Target, a MoaD/ThiS family protein from Alphaproteobacteria: MPRLLLAGAIRELAGGLGAVEVAGGTAAEAIAALERSHPALRGWVVDEQGALRRHVKLFRGGRAVPLEAGLSEGDELHIVASISGG

Starting design, a 92-residue minibinder: SKKNYKKYLNKILNILKIMVKKTGKEGDPRVQKLLKKFQKLIDEVDDDEISEKQYEDLVQTAMDIIELIESDDVELMERVLKNFHIIRKKMQ

The two are predicted to dock like this:
């Protein structure tokens, strides 16, 4: 299962968890799985149209990736958000 | 030392310091406290052995700094996370 690495406000909304293992073959699928297990996160990473929020960035293997990026077993996806800009 | 974990962690710390300077938030006591925490965590790491908890604490602290300074520099963020990725690969 891929691992989602959370920090800052995203981590707080996930109950303080810094890492969560989720099912999903893409970043979008993994984020949806995270939202199902932690409903307080709904709307903070992706908007109601399913697009990544303006100040949210995703990194896999040290590279910025879009929501469509594939995830394999053992991959880490870092979710980085700046809350100040909304 | 064969894994050389501190080499990569010190590179991360230097990049974080560059990001802090670039945002103008060097004088923020909260930023300085987090930088000192990162240094302390580095000092506790064995050059050839790093635990899962140590790795996660270092990542968390680095991302807390980036968020606090409100950095939008994707290229520097990529450099930080690339060095963490190198560390992760060596742990496997």
């Amino acid at each position: 299962m891929p691992r989602l690495l959370l920090a800052g406000a995203i981590r707080e909304l996930a109950g303080g968890l810094g890492a969560v293992e989720v099912a999903g073959g893409t970043a979008a699928e993994a984020i949806a799985a995270l939202e199902r297990s932690h409903p307080a996160l709904r709307g903070w990473v992706v908007d109601e149209q399913g697009a990544l929020r303006r100040h949210v960035k995703l990194f896999r293997g040290g590279r910025a990736v879009p929501l469509e990026a594939g995830l394999s077993e053992g991959d880490e996806l870092h979710i980085v958000a700046s809350i100040s800009g909304g | 030392s064969k894994k050389n974990y501190k080499k990569y962690l010190n590179k991360i710390l230097n990049i974080l310091k560059i990001m802090v300077k670039k945002t103008g938030k060097e004088g923020d006591p909260r930023v300085q406290k987090l930088l000192k925490k990162f240094q302390k965590l580095i000092d506790e790491v064995d050059d050839d052995e790093i635990s899962e908890k140590q790795y996660e604490d270092l990542v968390q602290t680095a991302m807390d700094i980036i968020e606090l300074i409100e950095s939008d520099d994707v290229e520097l963020m990529e450099r930080v996370l690339k060095n963490f990725h190198i560390i992760r690969k060596k742990m496997q």

The site spans a face of the target's strands and the loops around them. Target Leu5, Ala7, Phe59, His78 and Val80 form a largely nonpolar center, bordered by the charged Arg3, Arg11, Lys57, Arg63 and Glu76. The binder covers this surface with helices 3 and 4 and the loop between them.

All structures and binding effects described here are computed, and confirming them would take experiments. Each variant makes one edit to the working design, the best sequence up to that point, and is compared with it.

The first variant changes Arg88 to Leu in binder helix 4, where the arginine forms a salt bridge with target Glu76 but also lies near the like-charged target Arg3. The calculation strongly disfavors the edit, and Arg88 stays. No reliable bound structure emerges, which suggests that the salt bridge is worth more than relief from the nearby repulsion.

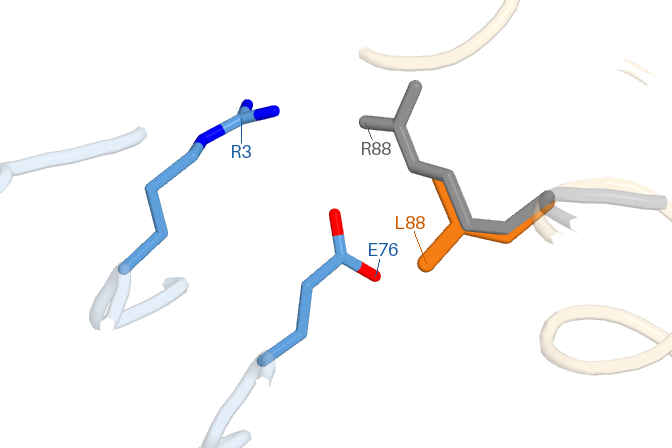
Arg88 to Leu, overlaid on the earlier design's pose, with the old side chain gray, the new one orange, and target Arg3 and Glu76 blue. The close-ups each come from a single predicted structure, whose polar contacts are dashed; the text goes by what most predictions agree on, which may be fewer bonds.

In helix 3, Glu56 to Trp replaces a side chain that pairs with target Arg3. This edit is predicted to be highly deleterious and is dropped. The model cannot place the variant on the target with confidence, possibly because the large, rigid indole does not fit this edge of the site.

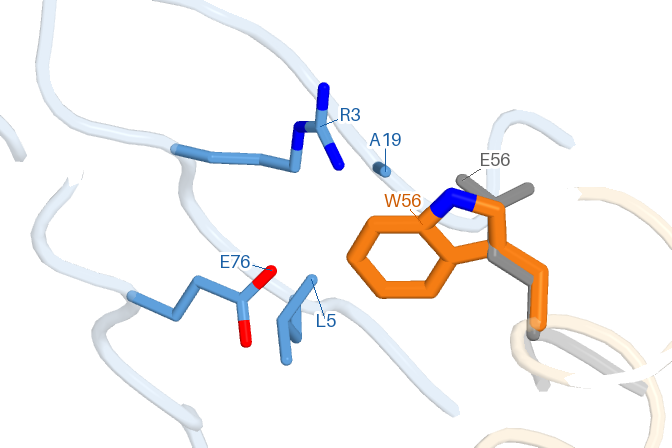
Glu56 to Trp, with target Arg3, Leu5, Ala19 and Glu76.

Asp72 to His alters the loop between helices 3 and 4, where the aspartate only grazes target Lys57. The variant outperforms in silico and becomes the working design. His72 makes no lasting contact with the target, but binder Tyr55, Glu56 and Gln60 gain packing against target Glu76, Ala19 and Gly18, respectively. The loop may influence how helix 3 sits, although the histidine's own contacts do not explain the gain.

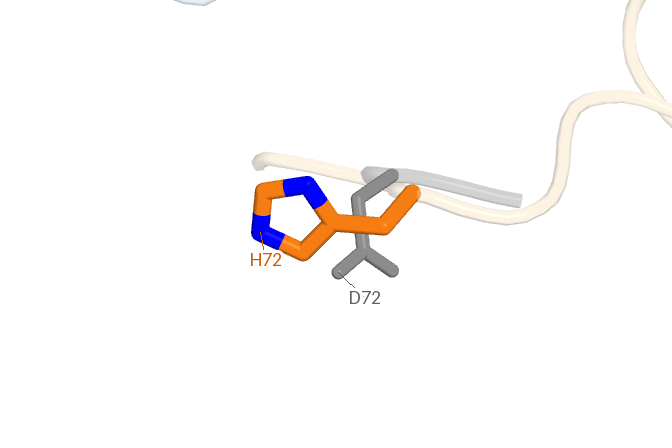
Asp72 to His, with no target residue near enough to be drawn.

Ile66 to Met changes a helix 3 residue in marginal contact with target Val80. The edit is expected to help greatly and is carried forward. Met66 is just as peripheral, but its neighbor Glu67 now rests against target Ala7 and Val80. Exchanging a β-branched side chain for a flexible one that suits helices may let this turn settle onto the target.

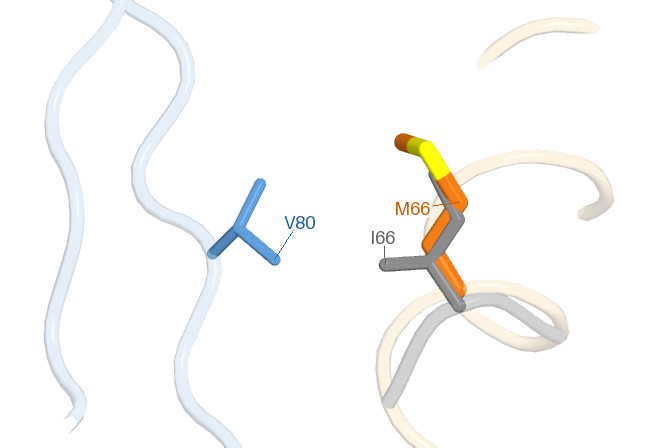
Ile66 to Met, beside target Val80.

Leu81 to Phe enlarges a helix 4 residue that lies against target Phe59 and His78. The predicted effect is neutral, so Leu81 remains. The ring keeps both partners and also reaches target Val80. This patch apparently has room for an aromatic side chain, but leucine may already supply the useful packing.

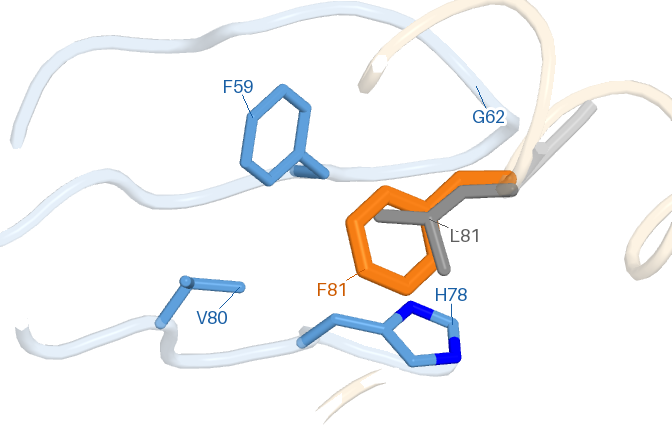
Leu81 to Phe, with target Phe59, Gly62, His78 and Val80.

Met63 to Tyr falls at the center of the interface, where the helix 3 methionine nestles among target Leu5, Leu6, Ala7, His78 and Ile79. By the model, the variant is far less likely to bind, and Met63 is retained. Tyrosine trades target Ile79 for Val80 and hydrogen-bonds to His78. Nearby, binder Asp64 loses its bond to the target Gly8 backbone, binder Glu67 leaves target Val80, and binder Gln60 shifts its packing from target Gly18 to Arg11. The stiff ring probably makes room for itself at its neighbors' expense.

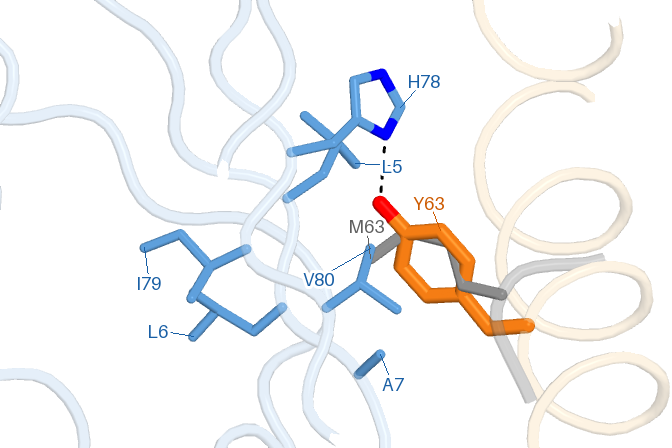
Met63 to Tyr, among target Leu5, Leu6, Ala7, His78, Ile79 and Val80.

In helix 4, Lys82 to Gln removes a charge that only brushes target Gly61 and Gly62. The calculation has no clear preference, and the lysine stays. Glutamine lies against target Gly62 and hydrogen-bonds to its backbone, but such a bond at the rim may do little more than replace one with water.

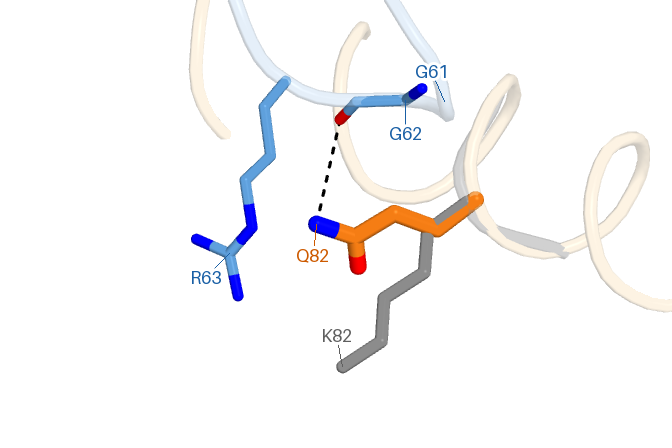
Lys82 to Gln, near target Gly61, Gly62 and Arg63.

Asp64 to Glu lengthens a helix 3 side chain that hydrogen-bonds to the target Gly8 backbone and forms a salt bridge with target Arg11. In silico, the variant performs about as well as the working design and is not adopted. Glu64 loses both interactions and only skims target Ala7 and Gly8. Gains elsewhere may compensate: binder Gln60 packs against target Arg11, and the backbones of binder Glu67 and target Ile83 form a hydrogen bond.

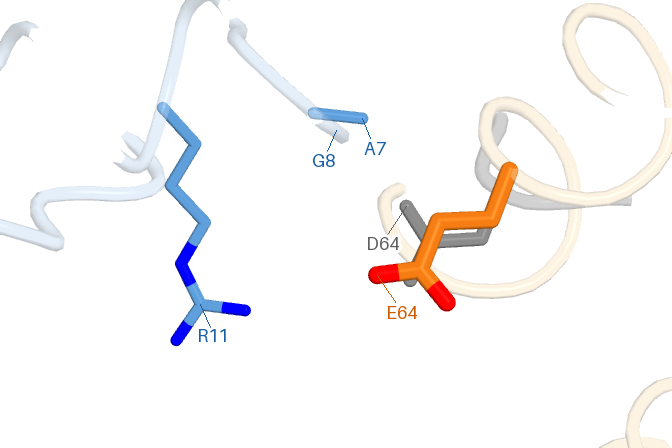
Asp64 to Glu, with target Ala7, Gly8 and Arg11.

Glu78 to Ile replaces a helix 4 residue that runs along target Phe59, Gly62 and Arg63 and hydrogen-bonds to the backbone of target Ala64. The edit is expected to hurt badly and is discarded. The variant has no dependable binding geometry. Isoleucine is short, branched and nonpolar, so losing the hydrogen bond is a plausible cause, though shape could also contribute.

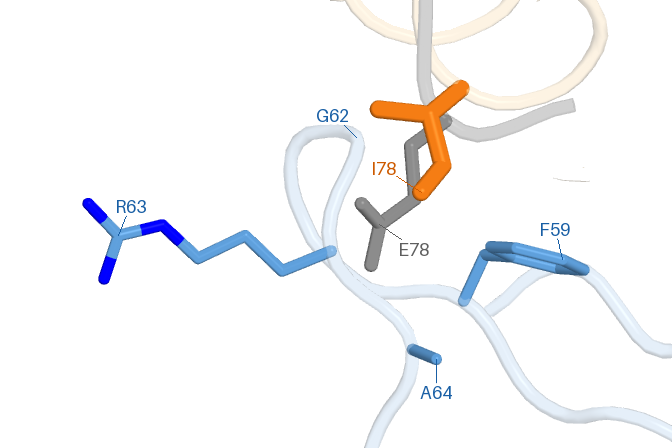
Glu78 to Ile, with target Phe59, Gly62, Arg63 and Ala64.

Val74 to Ile adds a carbon near the start of helix 4, where valine leans on target Lys57. The edit is predicted to be neutral, leaving Val74 in place. Isoleucine meets the same lysine, and its extra bulk seems to find nothing further to bury.

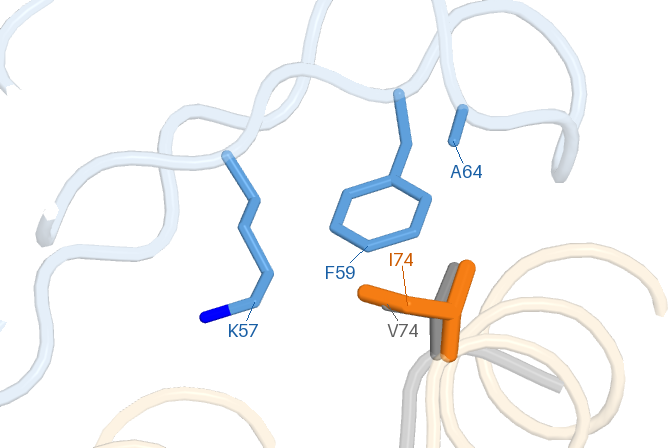
Val74 to Ile, near target Lys57, Phe59 and Ala64.

Glu78 to Leu returns to the glutamate that contacts target Phe59, Gly62 and Arg63 and bonds to the Ala64 backbone. This variant underperforms severely in silico, and Glu78 is kept. Again the model finds no trustworthy placement. Since leucine suits helices and is not β-branched, the missing polar tip becomes the likelier explanation for both results.

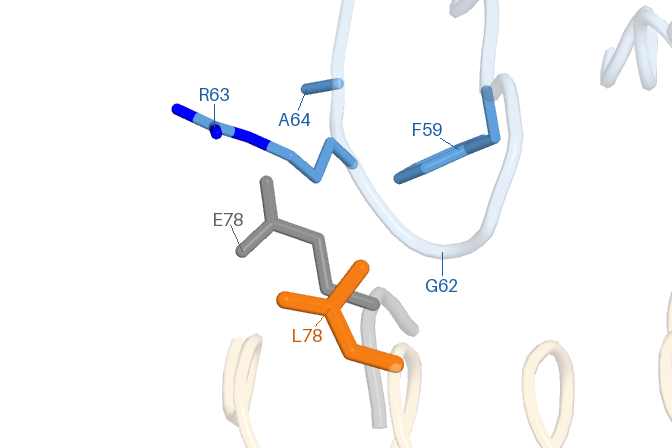
Glu78 to Leu, with target Phe59, Gly62, Arg63 and Ala64.

Glu67 to Arg reverses a charge in helix 3, where the glutamate lies against target Ala7, Val80 and Ala81 and hydrogen-bonds to the Ala81 backbone. The edit is heavily disfavored by the calculation and goes no further. Arginine contacts target Gly8, Ala81 and Ile83, giving up the hydrogen bond and the packing on Ala7 and Val80. The long cationic side chain appears unable to settle on this small nonpolar patch.

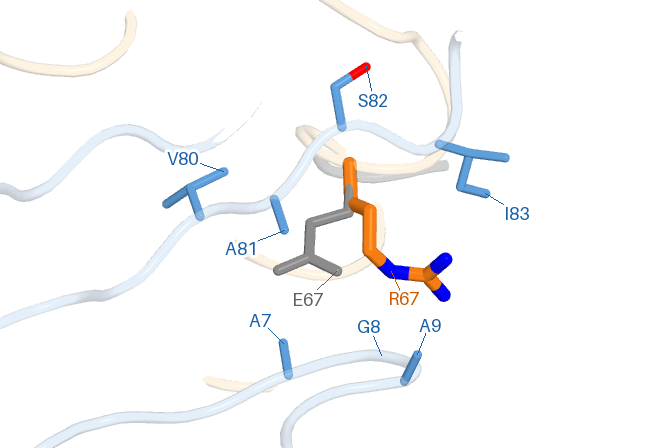
Glu67 to Arg, with target Ala7, Gly8, Val80, Ala81 and Ile83.

Glu56 to Gln keeps the shape of the residue paired with target Arg3 but removes its charge. By the model, binding is about as likely as before, and the working design is unchanged. Gln56 makes only faint contact with target Leu5 and Ala19, and binder Val59 loses its packing on Leu5. The salt bridge at this position therefore seems to contribute little.

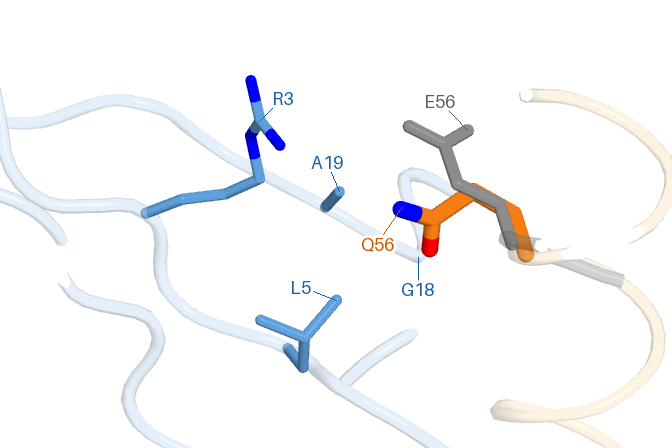
Glu56 to Gln, with target Arg3, Leu5, Gly18 and Ala19.

Glu70 to Gln neutralizes a binder loop residue at the fringe of target Ser82, Ile83 and Ser84. The edit is expected neither to help nor to hurt and is set aside. Glutamine hydrogen-bonds to target Ser84, but this segment near the target's C-terminus may be too mobile or exposed to reward the bond.

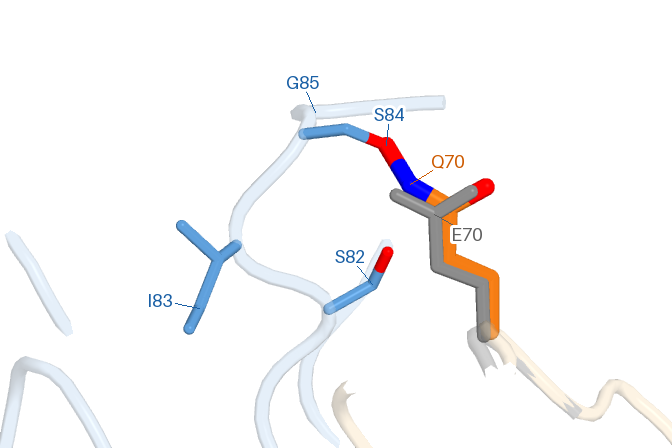
Glu70 to Gln, beside target Ser82, Ile83, Ser84 and Gly85.

Gln60 to Val shortens a helix 3 residue that hydrogen-bonds to target Arg11 and touches target Gly18. The calculation favors the edit, which joins the working design. Valine fits against target Ala7, Arg11 and Gly18, while binder Glu56 now contacts Gly18 and bonds to its backbone. Binder Glu52 and Glu56 both lose their salt bridges with target Arg3. Compact nonpolar packing, together with the new backbone bond, probably outweighs the polar contacts given up.

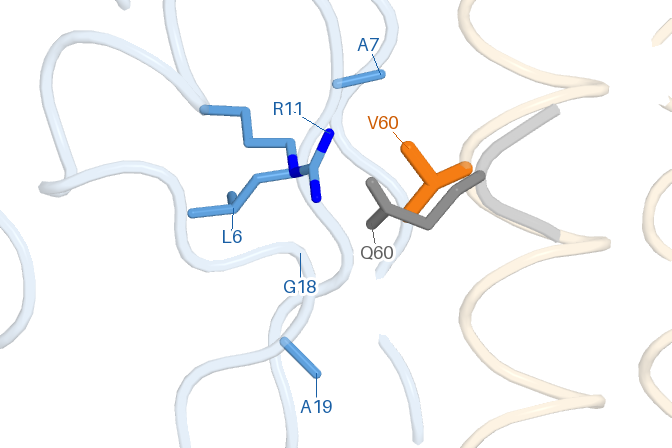
Gln60 to Val, with target Leu6, Ala7, Arg11, Gly18 and Ala19.

Glu78 to Gln puts an amide in place of the carboxylate that bonds to the target Ala64 backbone, alongside target Phe59, Gly62 and Arg63. The change is predicted to be neutral, so glutamate remains. Glutamine preserves all these contacts, and binder Glu52 regains its salt bridge with target Arg3. Set beside isoleucine and leucine, this result suggests that position 78 needs a hydrogen-bonding tip at this reach, whether charged or not.

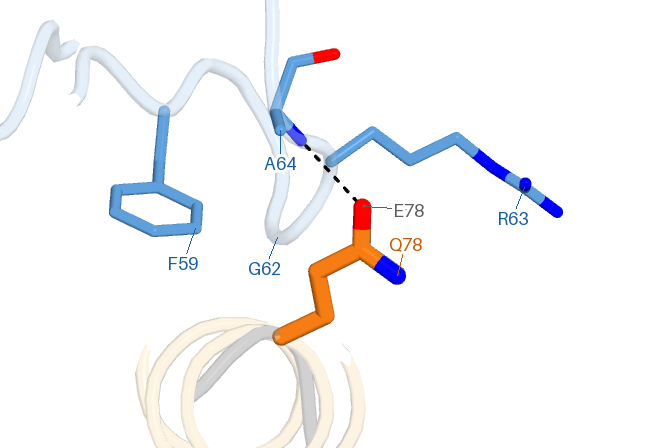
Glu78 to Gln, with target Phe59, Gly62, Arg63 and Ala64.

Glu56 to His replaces a glutamate that now sits against target Gly18 and Ala19 and bonds to the Gly18 backbone. The model rates the variant much less likely to bind, and it is rejected. Histidine keeps the packing but not the bond. Binder Tyr55 and Val60 lose packing on target Glu76 and Gly18, respectively, although binder Glu52 pairs with target Arg3 again. As with tryptophan, a rigid ring seems to fit poorly where flexible glutamate or glutamine is accepted.

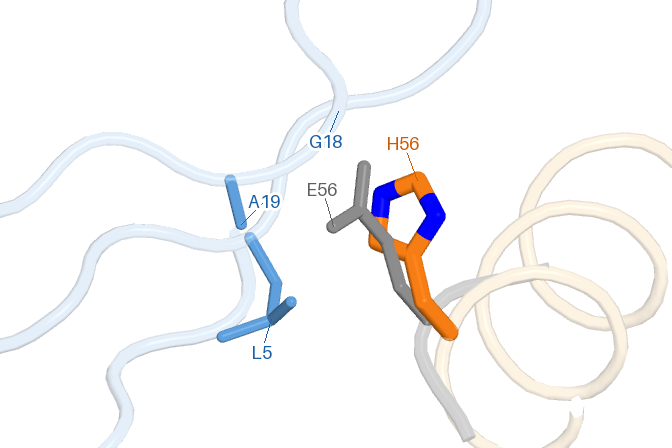
Glu56 to His, near target Leu5, Gly18 and Ala19.

Glu67 to Leu makes a nonpolar residue of one that covers target Ala7, Val80 and Ala81 and bonds to the Ala81 backbone. The variant roughly matches the working design in silico and is not taken up. Leucine loses the bond but keeps the packing and adds target Ser82, while the salt bridge from binder Glu52 to target Arg3 returns. The contrast with arginine implies that covering target Ala7 and Val80 matters more than the hydrogen bond.

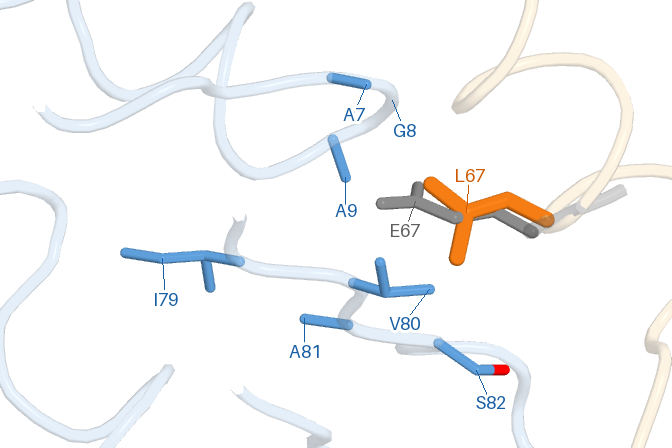
Glu67 to Leu, with target Ala7, Val80, Ala81 and Ser82.

Glu70 to Asp shortens the loop residue, which in the working design rests on target Ile83. The calculation neither favors nor disfavors it, and Glu70 stays. Aspartate contacts target Ser82 instead, and binder Glu52 again pairs with target Arg3. As the glutamine variant also suggests, the exact contact with the target's tail seems to matter little.

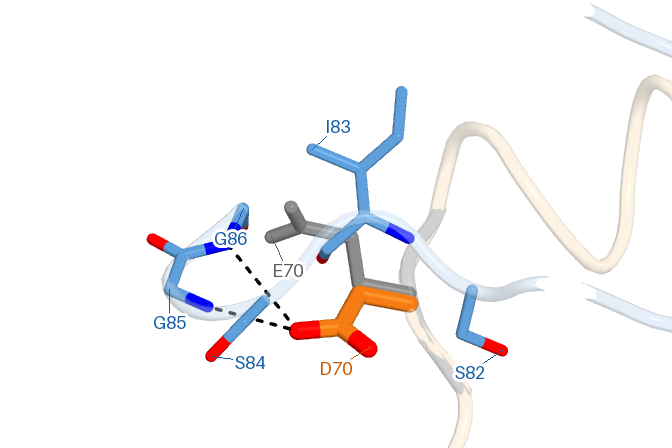
Glu70 to Asp, beside target Ser82 through Gly86.

The best design overall carries Asp72 to His, Ile66 to Met and Gln60 to Val, and it far outperforms the starting design in silico, with a confidently predicted interface.

Final design: SKKNYKKYLNKILNILKIMVKKTGKEGDPRVQKLLKKFQKLIDEVDDDEISEKQYEDLVVTAMDIMELIESHDVELMERVLKNFHIIRKKMQ

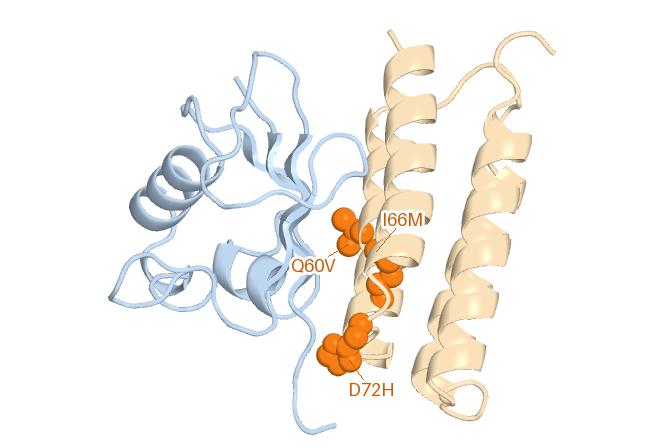
The final complex, with the target pale blue, the binder pale orange, and the edited side chains Val60, Met66 and His72 as orange spheres.

For this target, the predictions favor a closely fitted nonpolar center. In binder helix 3, that means flexible Met63 among target Leu5, Ala7, His78 and Val80, a compact valine at position 60, and glutamate or leucine at 67 to cover target Ala7 and Val80. In helix 4, leucine or phenylalanine at 81 covers target Phe59 and His78, and valine or isoleucine at 74 meets target Lys57. Binder Tyr55, Val59, Met77 and His85 also line the interface, but no variant tests them. Binder Met66 and His72 are favored despite little or no direct contact, perhaps because they help seat helix 3.

Around this center, the calculation favors particular polar anchors: glutamate or glutamine at binder position 78 to reach the target Ala64 backbone, arginine at 88 to pair with target Glu76, and a flexible polar residue at 56. It is largely indifferent to salt bridges with target Arg3 and to the polar exchanges tried at binder positions 64, 70 and 82. It disfavors aliphatic replacements at 78 and 88, aromatic rings at 56 and 63, and arginine at 67. An added contact alone is a poor guide to predicted binding, so each edit is best judged together with what its neighbors gain or lose.